Designing a minibinder for a Flavobacteriaceae YopX domain protein

The target is a YopX protein domain-containing protein from Flavobacteriaceae.

Target sequence: MINEIKFKAKHLFTKEWVYGYFVKYPDGSGSIFLVDQYDSFPVDPNTVCQSTLEYDKNYKELFIGDMINDFGGGISYENEVTGEWEVRGDNTRIGIIVFEEGRTCIKTKEMSYSYNLSNASKLCDMEYIGNIYDE

Starting binder: MSEKWKEVKNPNGPLTQKEIEQIVDALMEIIESGKVNAFIQISKEGTILIGKEKFKDEEEVEKFVKIVEEILEEVAKAN

A model of the two together, with the target as the first chain:
Amino acid sequence: MINEIKFKAKHLFTKEWVYGYFVKYPDGSGSIFLVDQYDSFPVDPNTVCQSTLEYDKNYKELFIGDMINDFGGGISYENEVTGEWEVRGDNTRIGIIVFEEGRTCIKTKEMSYSYNLSNASKLCDMEYIGNIYDE
Amino acid sequence: MSEKWKEVKNPNGPLTQKEIEQIVDALMEIIESGKVNAFIQISKEGTILIGKEKFKDEEEVEKFVKIVEEILEEVAKAN
Repeated sequence: MINEIKFKAKHLFTKEWVYGYFVKYPDGSGSIFLVDQYDSFPVDPNTVCQSTLEYDKNYKELFIGDMINDFGGGISYENEVTGEWEVRGDNTRIGIIVFEEGRTCIKTKEMSYSYNLSNASKLCDMEYIGNIYDE
Repeated sequence: MSEKWKEVKNPNGPLTQKEIEQIVDALMEIIESGKVNAFIQISKEGTILIGKEKFKDEEEVEKFVKIVEEILEEVAKAN
């Protein structure tokens, strides 16, 4: 099965997110066509975000430019006295989903590099919190 | 443990509780500074597992491995 690649962009006038297939016209304007209809809506072409085909912990589809809480980090170790495993740290960070070096990645202000989104989404919880084009 | 985790072994084998606490304190400083974000497991037998999922690539993992090895040396000298 071929996965459909979808887009979202801000409606040119209402500023609400519109989801579907993006078309850019020769004059530089843009529209998004709805999947199940022949309707289209004018959108701001500078806000076009491509789907990553990845989902957050609440099954919300993630797009390039989305901001997330990237839950993760921590050190677990054995406690000699209790015989139990203890955990220290929670390095949850705000990340922005970007396309870099041919890959969909998460970039955070704390780290000097970005890391692969698909690895993170499989192993760590993430939560959508907004998009770089939101007000 | 091969694809998901990178293993580093303490050259002196088992770790005391004091040594573990020193290693954890040092690693937490690095993680809290924002230089690295990783899941790490430390056994009392001296095996340290580093989750690879939040590193750019294997090269960045190996750089962090060297840092962990330095921490193990410093802890050994202190005890």

All structures and binding changes here are computational predictions, not measurements.

The first mutant changes the binder's serine 33 to lysine and asparagine 37 to threonine. Its predicted binding is worse than that of the starting design, our initial baseline. Thr37, in a loop, hydrogen-bonds to the target's Arg93, but Lys33, in the first helix, loses serine's faint contact with target Glu110. These contacts don't clearly explain the decline.

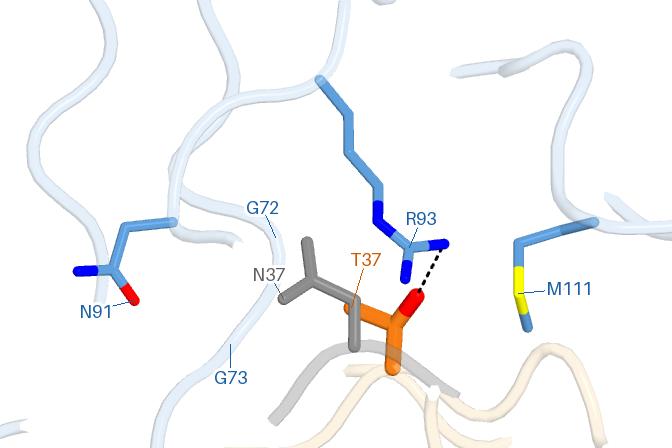
Asparagine 37 (gray) to threonine (orange), with target residues including Gly72, Arg93 and Met111 in blue. In every panel, a dashed line is a polar contact in that particular model; the text counts only contacts that most of the models share.

Pairing asparagine 37 to threonine with glutamate 45 to leucine is expected to give a worse binder. Removing a negative loop charge near the target's Glu78 should ease repulsion, yet the mutant cannot be placed reliably. Thr37 is a suspect, though it is never tested alone.

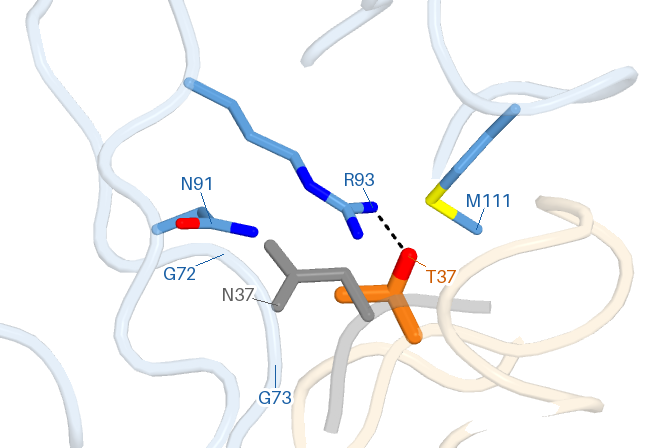
Asparagine 37 to threonine, near target Gly72, Arg93 and Met111.

With glycine 34 to lysine and alanine 38 to tyrosine, the binder is predicted to underperform the baseline. Tyr38 adds nothing to alanine's backbone hydrogen bond with target Gly74. In the same binder loop, Val36 and Asn37 lose the target's Arg93, which may explain the drop.

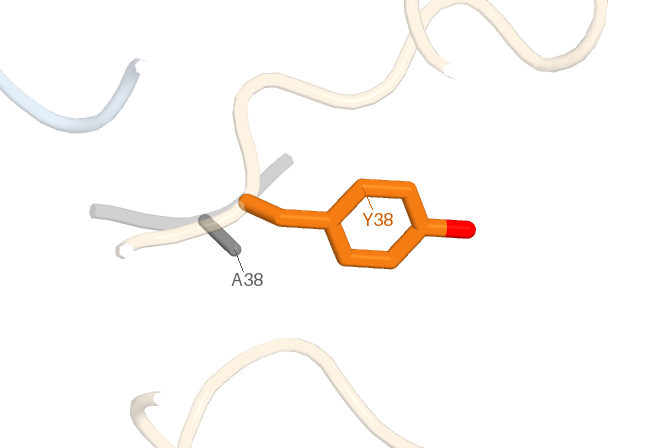
Alanine 38 to tyrosine, with no target residue close enough to draw.

Changing phenylalanine 39 to tyrosine and lysine 56 to glutamate makes computed binding far worse. No dependable pose emerges. The binder's Phe39 lay against target Gly72, while its Lys56 formed a salt bridge with target Glu101, an attraction that glutamate would plausibly turn into repulsion.

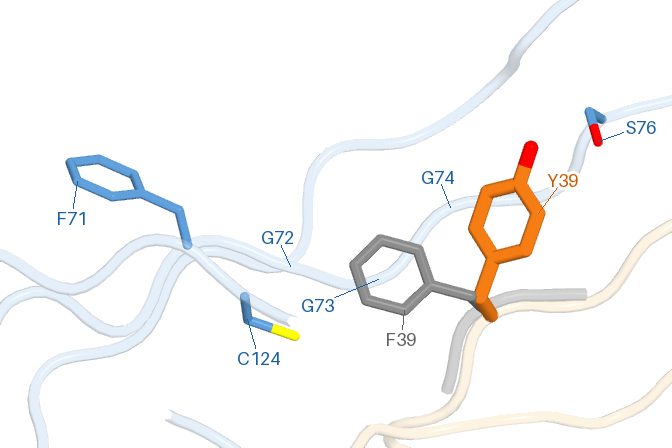
Phenylalanine 39 to tyrosine, overlaid on the earlier pose near target Gly72, Gly73 and Cys124.

Asparagine 37 to methionine with lysine 54 to methionine is expected to give a far better binder. Met37 retains the target's Arg93 and Met111 and adds its Gly72 and Tyr115. Met54, in another loop, gives up lysine's hydrogen bonds and salt bridge to target Asp70, and rests against target Tyr115, Asn119, Ala120 and Leu123. Flexible, nonpolar side chains seem to suit this patch, though neither earns the credit alone. This becomes the baseline.

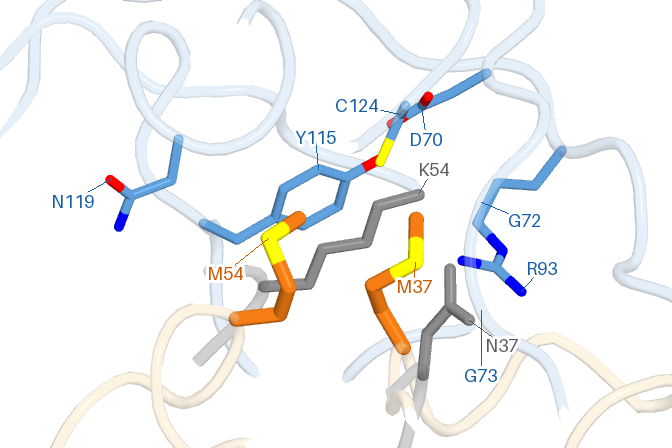
Lysine 54 to methionine and asparagine 37 to methionine, near target Asp70, Arg93 and Tyr115.

With glutamine 17 to tyrosine and methionine 37 to tyrosine, predicted binding falls far below the baseline. In the binder's first helix, Gln17 had hydrogen-bonded to target Glu80. Rigid rings may fit poorly where flexible chains sat, but the pose is uncertain.

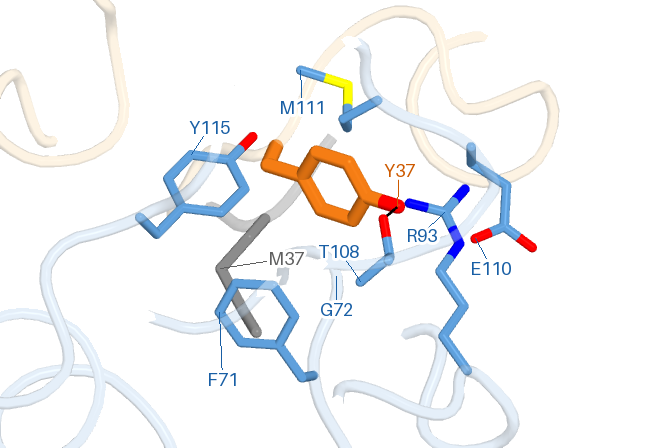
Methionine 37 to tyrosine, near target Arg93, Met111 and Tyr115.

Changing isoleucine 42 to histidine and phenylalanine 55 to proline gives far worse modelled binding, with no reliable pose. The binder's Ile42 belongs to a strand paired with the target's, and covered target Ile75. Histidine is more polar, and proline could distort the loop at 55.

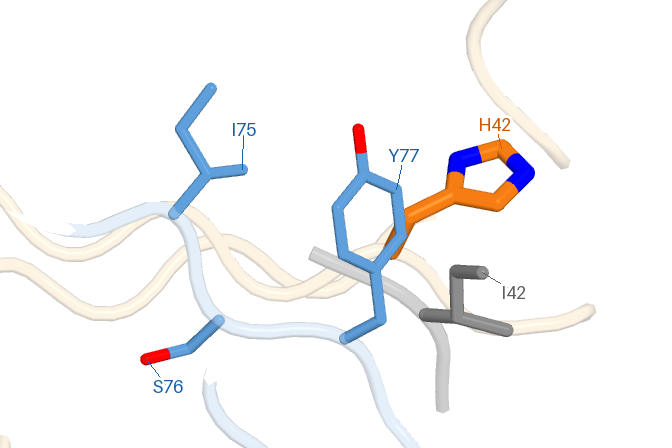
Isoleucine 42 to histidine, beside target Ile75, Ser76 and Tyr77.

The prediction for methionine 28 to alanine with glutamate 53 to aspartate is a better binder. Ala28 only grazes target Ile75 and Arg88, while Glu32, a helical turn along the binder, now meets target Gly89. Asp53 keeps glutamate's contacts with target Asn119 and Leu123. Less bulk may let the helix settle differently, although hydrogen bonds to target Glu78 are lost. Both changes join the baseline.

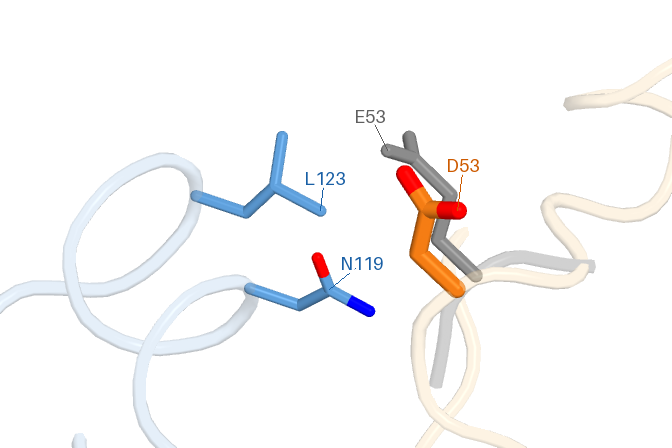
Glutamate 53 to aspartate, beside target Asn119 and Leu123.

With alanine 28 to valine and lysine 44 to arginine, the binder is predicted to roughly match the baseline. Val28 reaches target Arg88 and Gly89, and Arg44 reaches target Glu80. The binder's Ile31 and Glu32 lose contacts, perhaps cancelling those gains. Neither change is kept.

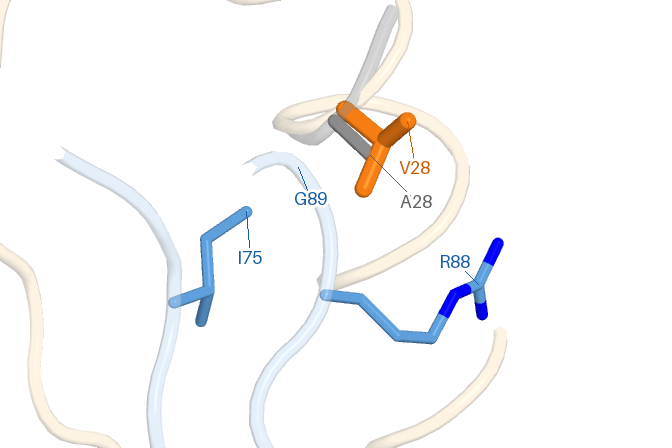
Alanine 28 to valine, near target Ile75, Arg88 and Gly89.

Changing phenylalanine 39 to aspartate and phenylalanine 55 to valine leaves computed binding far worse and the pose unresolved. From the binder's strand, Phe39 covered target Gly72, Gly73, Leu123 and Cys124. A small, charged side chain probably suits that nonpolar surface poorly.

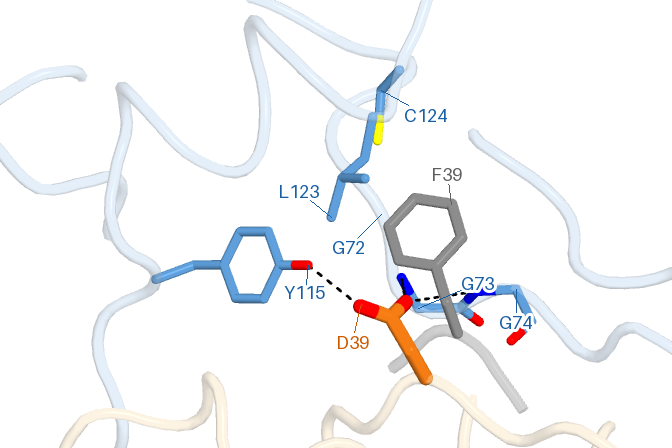
Phenylalanine 39 to aspartate, near target Gly72, Leu123 and Cys124.

Glutamine 17 to aspartate with isoleucine 40 to glutamine is expected to bind far worse. The old side chains leaned on target Glu80 and Ile75, respectively. Charge repulsion and lost hydrophobic contact are both plausible, with no trustworthy pose to check.

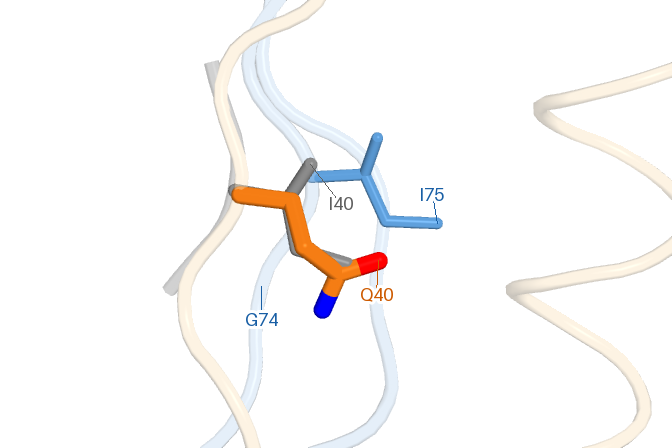
Isoleucine 40 to glutamine, beside target Gly74 and Ile75.

With aspartate 53 to glutamate and phenylalanine 55 to valine, the binder is predicted to trail far behind the baseline, and its placement is unclear. Earlier baselines tolerated Glu53, and binder Phe55 only brushed target Tyr113, so contacts explain little. Perhaps the ring supports the binder's own loop.

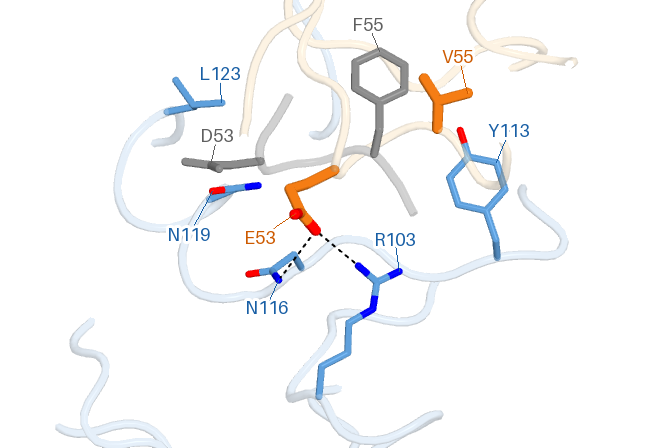
Aspartate 53 to glutamate and phenylalanine 55 to valine, near target Tyr113, Asn119 and Leu123.

Changing isoleucine 31 to glutamine and isoleucine 40 to tyrosine makes modelled binding far worse. Both isoleucines pressed against target Ile75, one from the helix and one from the strand. Added polarity and bulk may disrupt this cluster, though no firm pose confirms it.

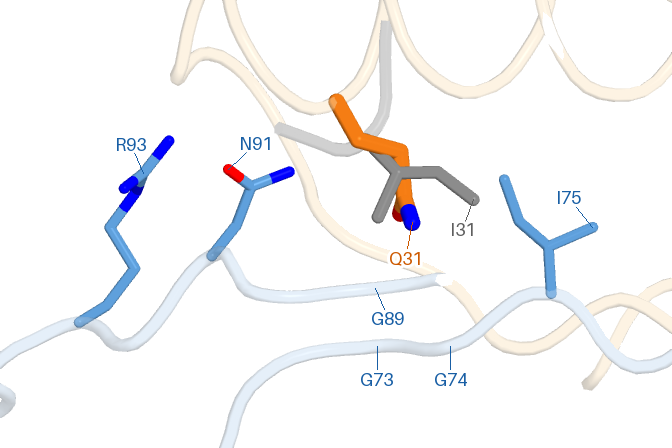
Isoleucine 31 to glutamine, near target Ile75, Asn91 and Arg93.

Reverting methionine 37 to asparagine and methionine 54 to lysine is expected to give a far worse binder. The salt bridge to target Asp70 returns, but position 37 loses target Tyr115, and position 54 loses target Asn119 and Ala120. Packing again seems worth more here than the charge pair.

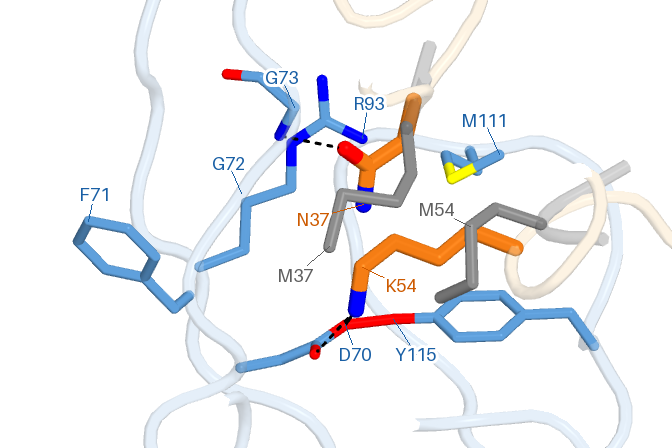
Methionine 37 to asparagine and methionine 54 to lysine, near target Asp70, Arg93 and Tyr115.

With isoleucine 31 to valine and lysine 56 to phenylalanine, predicted binding falls far short of the baseline. The shorter Val31 loses target Ile75. Phe56 finds new neighbours, including target Cys105 and Tyr115, but forfeits the salt bridge to target Glu101. The new packing apparently cannot cover these losses.

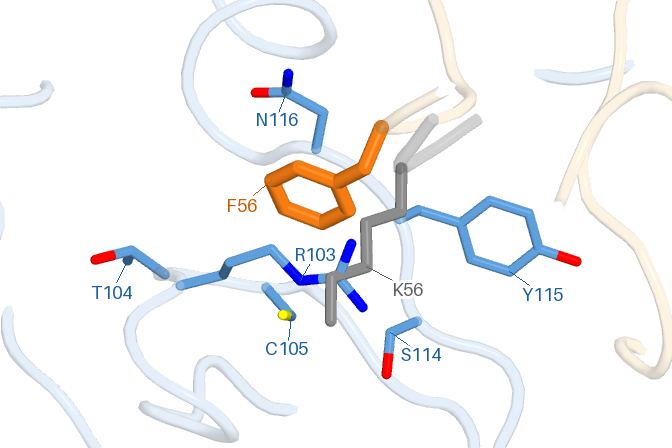
Lysine 56 to phenylalanine, with the old binder overlaid on the new pose near target Arg103, Cys105 and Tyr115.

Changing threonine 16 to arginine and lysine 56 to arginine leaves computed binding about the same. Arg16 skims target Glu80, while Arg56 keeps target Tyr113 but loses the salt bridge. Contacts from binder Ile42 to target Tyr77 and Glu78 may compensate. The baseline stands.

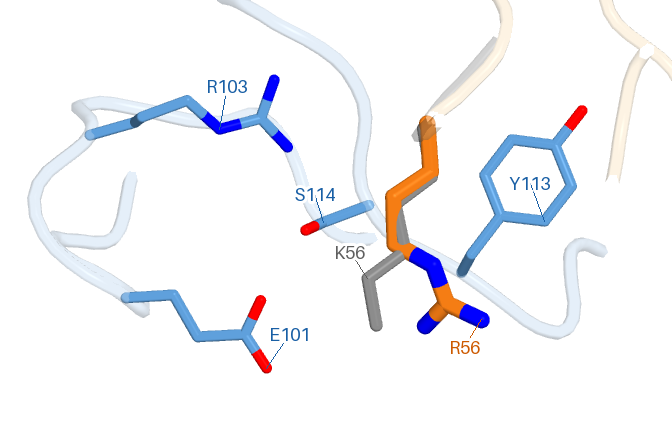
Lysine 56 to arginine, near target Glu101, Arg103 and Tyr113.

The prediction for valine 24 to leucine with isoleucine 42 to phenylalanine is a far worse binder, with no settled pose. The binder's helical Val24 nestled among target Ile75, Tyr77 and Arg88, and its Ile42 also met that isoleucine. Both replacements are hydrophobic but larger, suggesting crowding.

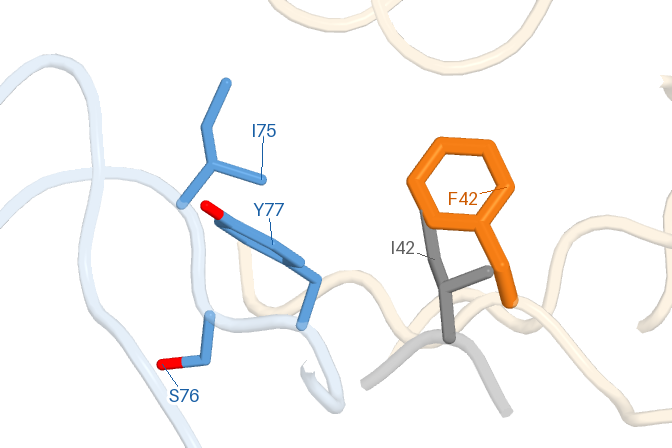
Isoleucine 42 to phenylalanine, beside target Ile75, Ser76 and Tyr77.

With isoleucine 42 to glutamine and methionine 54 to lysine, the binder is predicted to underperform the baseline by a wide margin. The pose is doubtful, but polar replacements could weaken packing around both Ile75 and Ala120 of the target.

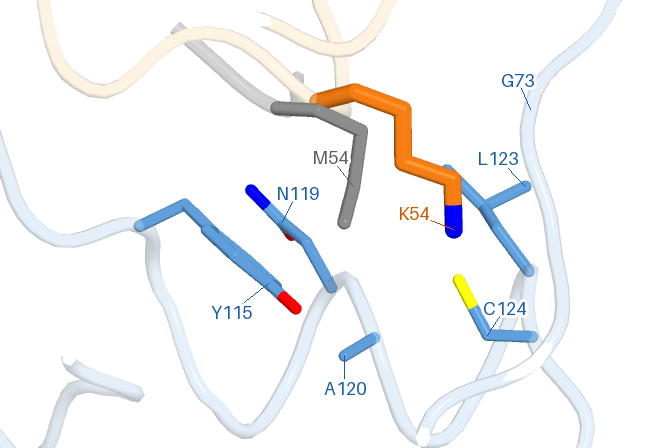
Methionine 54 to lysine, overlaid on the earlier pose near target Tyr115, Asn119 and Ala120.

The best design overall carries methionine 28 to alanine, asparagine 37 to methionine, glutamate 53 to aspartate and lysine 54 to methionine. It is predicted to bind far better than the start, with a confidently modelled interface.

Final binder: MSEKWKEVKNPNGPLTQKEIEQIVDALAEIIESGKVMAFIQISKEGTILIGKDMFKDEEEVEKFVKIVEEILEEVAKAN

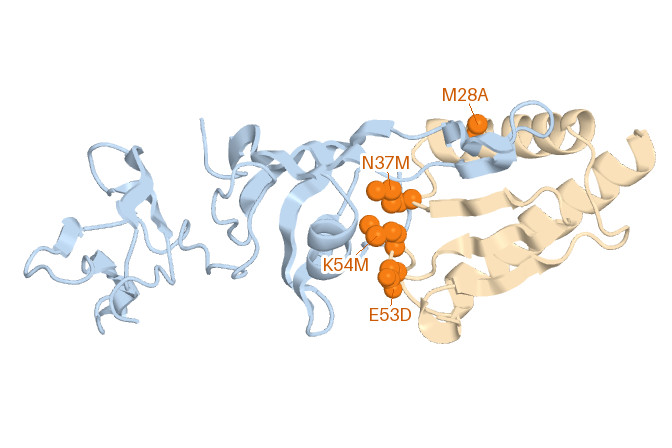
The final complex, with the target pale blue, the binder pale orange and the changed side chains as orange spheres.

The predictions favor a binder whose backbone at 38, 40 and 42 hydrogen-bonds to the target's Gly74 and Ser76, and whose aliphatic Val24, Leu27, Ile31, Ile40 and Ile42 surround target Ile75. They also favor flexible, nonpolar methionines at 37 and 54 against target Tyr115, and phenylalanine at 39 over target Gly72 and Leu123. Alanine at 28 and aspartate at 53 help as a pair. The binder's Asp25 and Lys56 supply salt bridges to target Arg88 and Glu101, though one mutant loses the latter without a net penalty.

The predictions discourage polar or bulkier side chains around target Ile75, negative charge at binder positions 39 or 56, and replacing the binder's Phe55. Since every mutant carries two changes, these single-position lessons remain inferences.